The target was a bacterial acyl carrier protein: MTDTTVGRVSEVVAHVLELDVRTLDADTRLFGALPELDSLAVLELIAALEDRFGFVFDPDDVSGDAFESIGTLAALVDSRL

The starting binder was a 79-residue minibinder: SNFSKKEALEIVARGLDAFFEVPAAEGTPAAKEFIRALLEYVRGSDTSPEALQELANAALSFLPEAKRLKAEEEARNGQ

Structure prediction before any mutation:
């Protein structure tokens, strides 16, 4: 795990889903791959990301491509910092 | 006319499942309205029953379009 945006996003995901952050990396797929990430957890994840990174998702930011993996989500977050 | 809190959250969950399962659906007006309502709900200092009902209604408006597009995708995949 790095000190990059990937590492920070992984920590948020681990916190929200109550997972061990050591099992997560940039290639970790989100929807369809993590059984703990149900649709309601997505609500919590969005709220946690906005809180931890201090920014606001635009509706166009929420897409299947952006939420495909921790890496793609981190890239979105990075573009908004 | 109103959903219980549990029912409304389940409807929202189905909308999100459909949104992420059917890439073709995300660009539709119904999907954009659903995501807009979702983001407003997540940010609301007031998570009132009315706000949750509106979000669930947006999901219900989106779900038929997602179902149609999923069926079209499955037909296109030849199976």
């Amino acid at each position: 795990m790095t000190d990059t945006t990937v590492g920070r996003v992984s920590e948020v995901v681990a916190h929200v889903l109550e997972l061990d952050v050591r099992t997560l990396d940039a290639d970790t797929r989100l929807f369809g791959a993590l059984p703990e990430l149900d649709s309601l957890a997505v609500l919590e994840l969005i709220a946690a990301l906005e809180d931890r990174f201090g920014f606001v998702f635009d509706p166009d930011d929420v897409s299947g491509d952006a939420f495909e993996s921790i890496g793609t989500l981190a890239a979105l977050v990075d573009s908004r910092l | 006319s109103n959903f219980s809190k549990k029912e409304a959250l389940e409807i929202v969950a189905r909308g999100l499942d459909a949104f992420f399962e059917v890439p073709a659906a995300e660009g539709t007006p119904a999907a954009k309205e659903f995501i807009r309502a979702l983001l407003e709900y997540v940010r609301g200092s007031d998570t009132s029953p009315e706000a949750l009902q509106e979000l669930a209604n947006a999901a219900l408006s989106f779900l038929p379009e997602a179902k149609r597009l999923k069926a079209e995708e499955e037909a296109r995949n030849g199976q």

The site was a largely hydrophobic patch including the target's Phe31, Leu40, Val42, Leu43, Pro59, Val62 and Phe67, bordered by Ser39, Ser63 and the acidic Glu44 and Glu50. The binder met it with its first two helices and the loop between them. All structures and outcomes here were computed, and none came from an experiment. Each design was compared with the baseline, meaning the best sequence up to that point.

The first substitution was arginine 43 to histidine, in the binder's second helix. The arginine had formed a salt bridge with target Glu50 and a hydrogen bond to the backbone of target Phe57. This design ranked higher and became the baseline. His43 hydrogen-bonded to Glu50, and binder Tyr41 gained contact with target Leu43. The shorter side chain may have let the helix settle more favorably, outweighing the lost salt bridge.

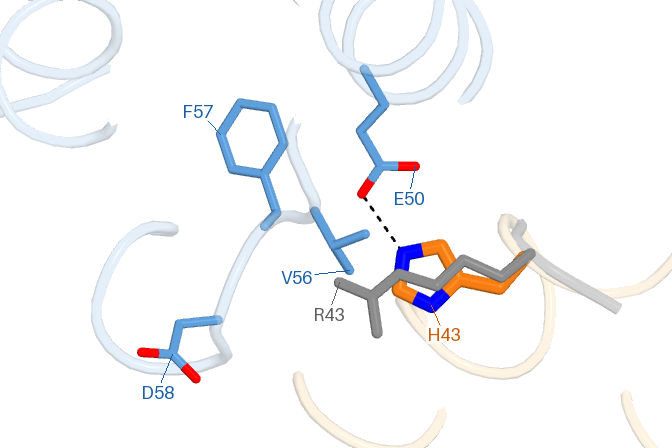
Arginine 43 to histidine, with the old side chain gray, the new one orange, and target residues including Glu50 and Phe57 blue. Each close-up shows one of several predicted models, with close polar atoms joined by dashes; the text counts only contacts that most of the models share.

Next, phenylalanine 20 to tryptophan in the first helix was paired with glutamate 26 to glutamine in the following loop. Phe20 had nestled against target Phe31, Val42, Gly64 and Phe67, while Glu26 had touched target Ser63 and hydrogen-bonded to the Gly64 backbone. The pair was predicted to bind worse. Trp20 traded Val42 for target Val62 and Ser63, and Gln26 kept only the hydrogen bond. The larger ring may have fitted poorly, but either substitution could have been responsible.

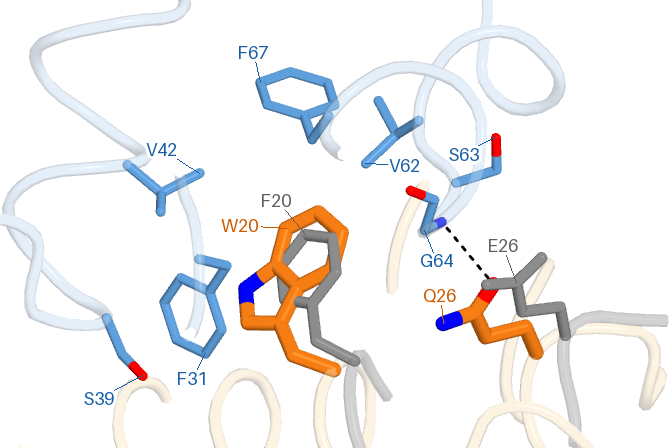
Phenylalanine 20 to tryptophan and glutamate 26 to glutamine, with target Phe31, Val42, Ser63, Gly64 and Phe67.

Another design combined glutamate 26 to glutamine, beside target Ser63 and Gly64, with histidine 43 to arginine, replacing the hydrogen-bond partner of target Glu50. It ranked lower. Arg43 recovered its original contacts, Gln26 again lost Ser63, and binder Leu39 lost target Asp58. Undoing the earlier gain could have explained the drop, so the glutamine's own effect stayed unclear.

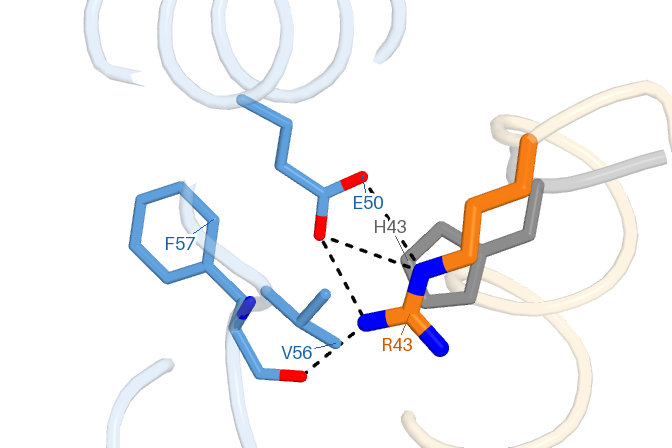
Histidine 43 to arginine, with target Glu50, Val56 and Phe57.

Tyrosine 41 to alanine changed a second-helix residue that had rested on target Leu43. By the model, this design was less likely to bind. Ala41 made no lasting contact, suggesting that the ring had provided useful cover for the hydrophobic leucine.

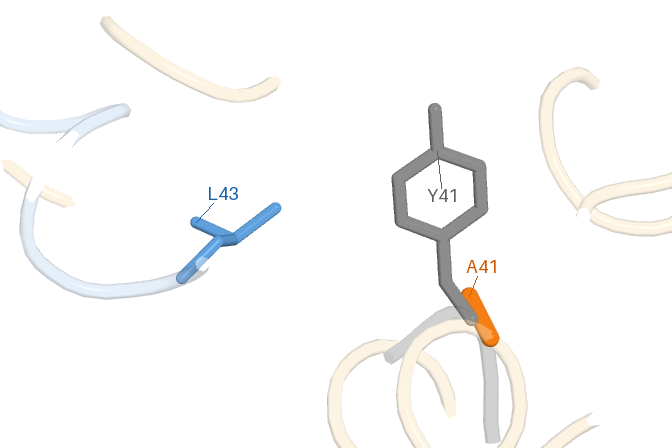
Tyrosine 41 to alanine, beside target Leu43.

Leucine 16 to isoleucine came together with threonine 47 to arginine. Leu16, in the first helix, had touched target Ser39, while Thr47, in the loop after the second helix, had no regular partner. The design was predicted to bind better, and both substitutions were carried forward. Ile16 reached target Val42 and Leu43 as well as Ser39, and Arg47 formed a salt bridge with target Glu44. Fuller hydrophobic packing and charge pairing were both plausible causes, which this design alone could not separate.

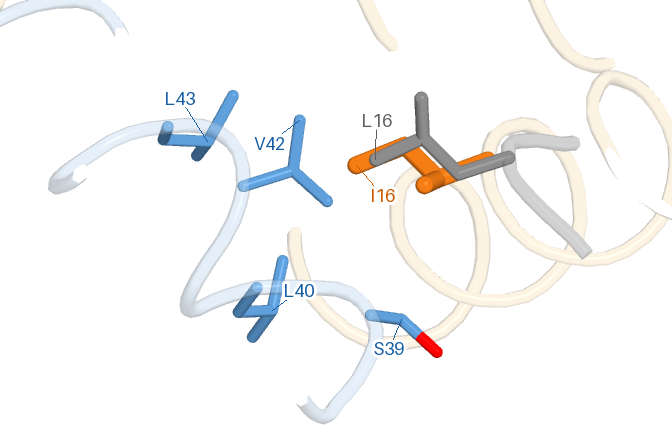
Leucine 16 to isoleucine, with target Ser39, Leu40, Val42 and Leu43.

Leucine 39 to tyrosine altered a second-helix side chain that had sat among target Ile46, Phe57, Asp58, Pro59 and Val62. It ranked far lower, and the binder could no longer be placed reliably on the target. There were no trustworthy new contacts to interpret, though a rigid ring with a polar tip probably did not suit the space leucine had filled.

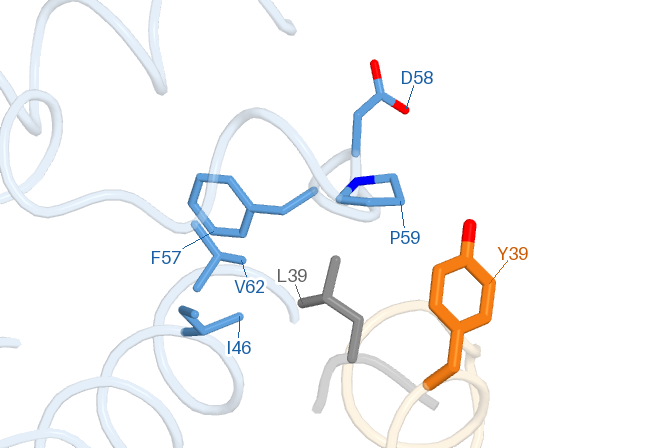
Leucine 39 to tyrosine, with target Ile46, Phe57, Asp58, Pro59 and Val62.

In the first helix, valine 12 to tryptophan enlarged a residue that had only grazed target Leu40. Predicted binding was much worse. Trp12 lay against target Ser39, Leu40 and Leu43, but binder Ala13 lost Leu40 and binder Ile16 lost Leu43. The bulky indole apparently made its contacts at the expense of neighbors that had fitted better.

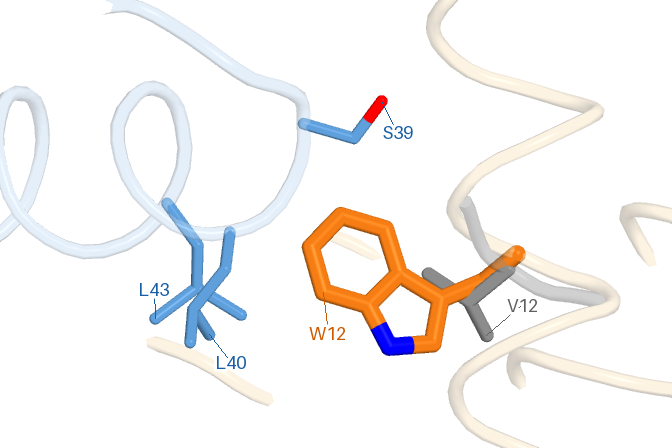
Valine 12 to tryptophan, with target Ser39, Leu40 and Leu43.

One position along, alanine 13 to serine added a hydroxyl to a residue touching target Leu40. The ranking was essentially unchanged, and the baseline kept its alanine. Ser13 still touched Leu40 and made a backbone hydrogen bond with target Ser39, while binder Val12 also settled onto Leu40. Serine was presumably small enough to stand in for alanine without offering a net advantage.

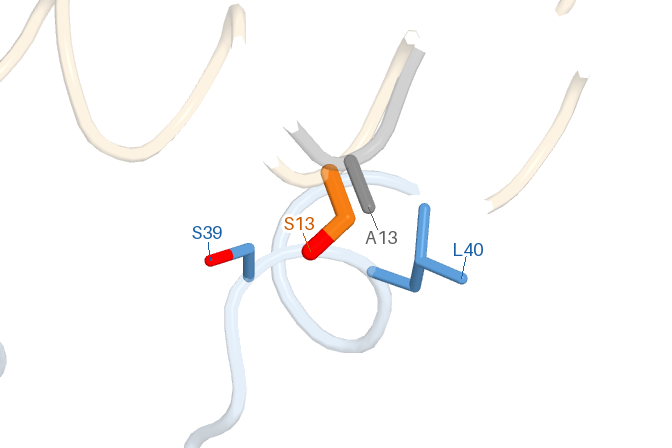
Alanine 13 to serine, with target Ser39 and Leu40.

Phenylalanine 20 to tyrosine added a hydroxyl to the ring lying among target Phe31, Val42, Gly64 and Phe67. The model judged this design far less likely to bind. Tyr20 hydrogen-bonded to the backbone of target Val62 but kept only Phe31 of its former partners. A hydroxyl is costly to bury unpaired, and satisfying it probably drew the ring out of its hydrophobic seat.

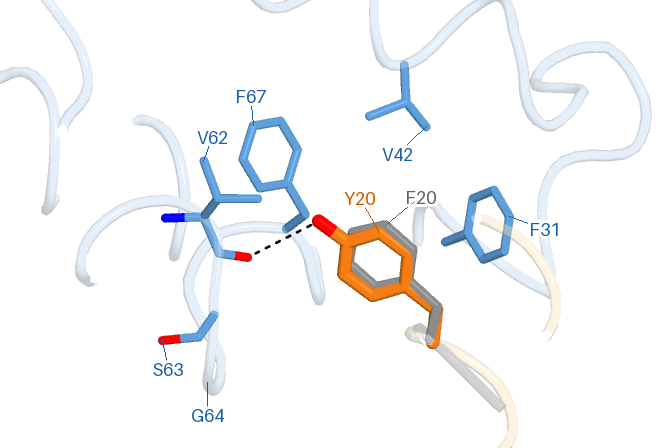
Phenylalanine 20 to tyrosine, with target Phe31, Val42, Val62, Gly64 and Phe67.

Isoleucine 16 to glutamine put an amide where the binder had contacted target Ser39, Val42 and Leu43. The result ranked far below the baseline. Gln16 touched Ser39 and hydrogen-bonded to its backbone, but gave up Val42 and Leu43. Here too, a hydrogen bond seemed a poor exchange for nonpolar packing.

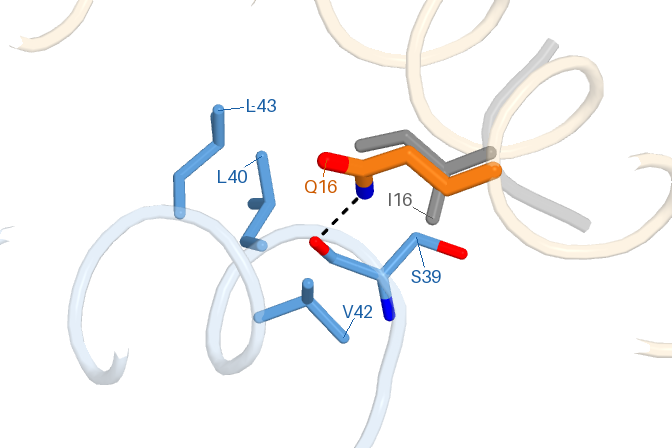
Isoleucine 16 to glutamine, with target Ser39, Leu40, Val42 and Leu43.

Arginine 47 to glutamate was then combined with arginine 76 to lysine. Arg47 had paired with target Glu44, whereas Arg76, in the third helix, had no persistent contact with the target. Predicted binding was about the same, so both arginines stayed. Neither new residue engaged the target, although binder Ile16 picked up target Phe31. The salt bridge therefore looked dispensable, which pointed indirectly to Ile16 as the source of the earlier paired gain.

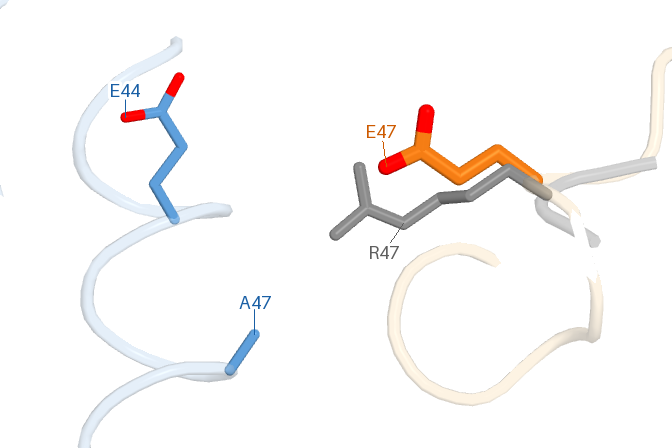
Arginine 47 to glutamate, with target Glu44 and Ala47.

Glutamate 26 to proline changed the loop residue that had leaned on target Ser63 and hydrogen-bonded to the Gly64 backbone. This design ranked lower. Pro26 kept neither contact. Its side chain cannot form hydrogen bonds, and its ring may also have restricted the loop's approach to the target.

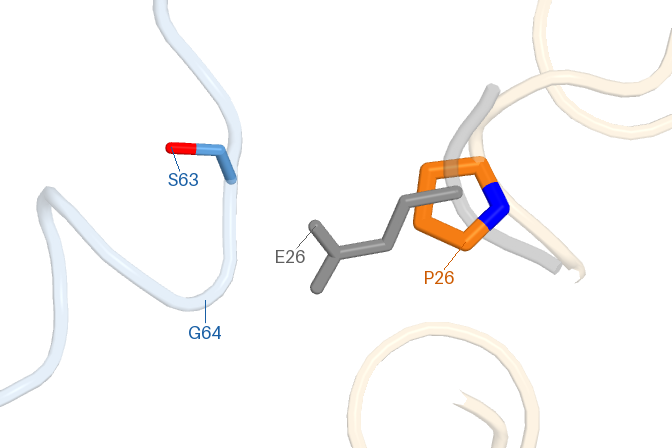
Glutamate 26 to proline, with target Ser63 and Gly64.

Phenylalanine 20 to serine placed a small polar residue where the ring had met target Phe31, Val42, Gly64 and Phe67. It was predicted to bind worse. Ser20 retained only Phe31, which binder Phe19 now touched too. Lost packing was the likely cause. The penalty was milder than with tyrosine, perhaps because serine left room for its neighbor to compensate partly.

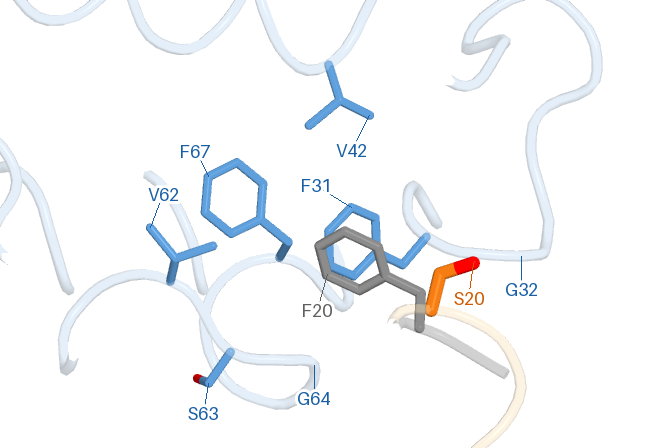
Phenylalanine 20 to serine, with target Phe31, Val42, Gly64 and Phe67.

Alanine 13 to tyrosine was tried with glutamate 26 to histidine. The alanine had contacted target Leu40, and the glutamate target Ser63 and Gly64. Together they ranked much lower. Tyr13 lay against target Ser39 and Leu40 with a backbone hydrogen bond to Ser39, and His26 preserved the loop's contacts, so the contacts did not explain the drop. Crowding at position 13 was possible, but neither substitution was tested alone.

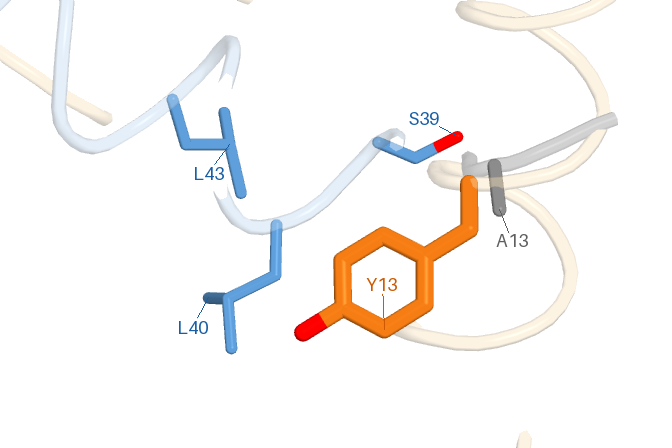
Alanine 13 to tyrosine, with target Ser39, Leu40 and Leu43.

In the second helix, leucine 38 to methionine accompanied leucine 39 to asparagine. Leu38 had rested on target Leu43, and Leu39 on target Ile46, Phe57, Asp58, Pro59 and Val62. Binding was far less likely by the model, which found no dependable arrangement for the complex. A short polar asparagine in mostly hydrophobic surroundings was the likelier cause, though the methionine could have contributed.

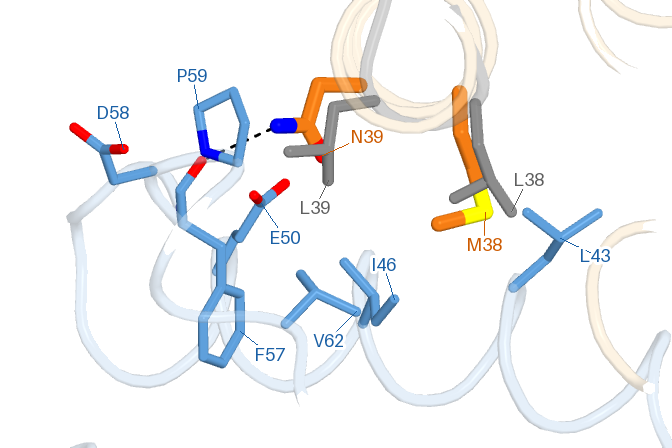
Leucine 38 to methionine and leucine 39 to asparagine, with target Leu43, Ile46, Phe57, Pro59 and Val62.

Aspartate 46 to proline changed a residue in the loop after the second helix that had made no sustained contact with the target. The design ranked higher and became the baseline. Pro46 did not engage the target either, so direct contacts offered no explanation. Proline may have stiffened the loop in a useful shape, or removing a negative charge may have eased repulsion from this acidic target.

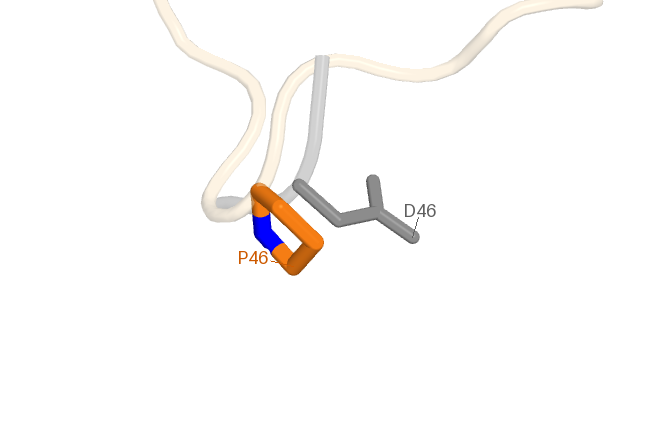
Aspartate 46 to proline, with no target residue near enough to be shown.

Leucine 39 to glutamate introduced a charge at the position facing target Ile46, Phe57, Asp58, Pro59 and Val62. It was predicted to bind much worse. Glu39 lost that packing and sat near the likewise negative target Glu50, while binder Leu38 shifted from target Leu43 to Ile46. Repulsion probably added to the problem shared by every replacement tried here, the loss of a well-fitting nonpolar side chain.

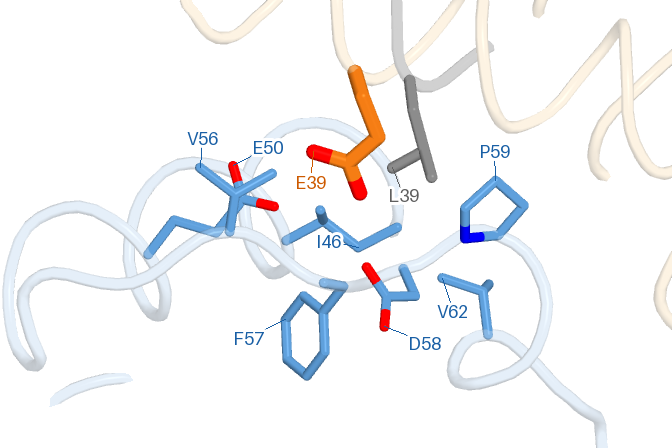
Leucine 39 to glutamate, with target Ile46, Glu50, Phe57, Pro59 and Val62.

The best design overall carried leucine 16 to isoleucine, arginine 43 to histidine, aspartate 46 to proline and threonine 47 to arginine. It ranked far higher than the start, and its interface was predicted with confidence.

Its sequence was: SNFSKKEALEIVARGIDAFFEVPAAEGTPAAKEFIRALLEYVHGSPRSPEALQELANAALSFLPEAKRLKAEEEARNGQ

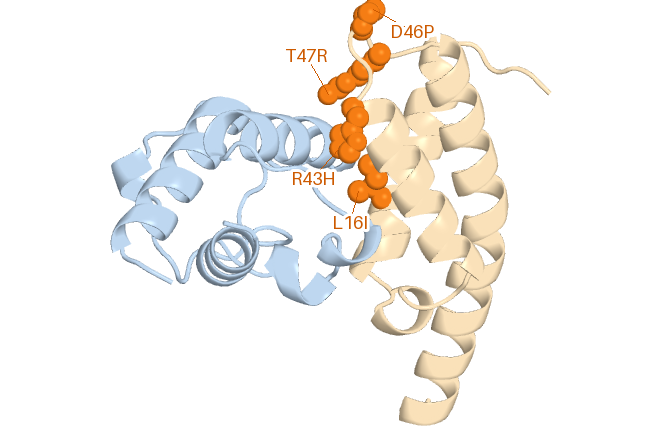
The whole final complex, with the target pale blue, the binder pale orange, and side chains that differ from the start as orange spheres.

Taken together, the predictions favored a closely fitted hydrophobic face built on three binder positions: isoleucine at 16 against target Val42 and Leu43, phenylalanine at 20 against target Phe31, Val42 and Phe67, and leucine at 39 against target Ile46, Phe57, Pro59 and Val62. Around these, they favored tyrosine over alanine at 41 to cover target Leu43, histidine over arginine at 43 facing target Glu50, and glutamate at 26 beside target Ser63. Alanine and serine did equally well at binder position 13, proline was preferred to aspartate at 46, and the charge at 47 seemed to matter little.

The things to avoid, by the model, were polar or charged side chains at binder positions 16, 20 and 39, a bulky ring at 12 and possibly 13, and proline at 26. Added hydrogen bonds did not improve predicted binding when they came at the cost of hydrophobic packing.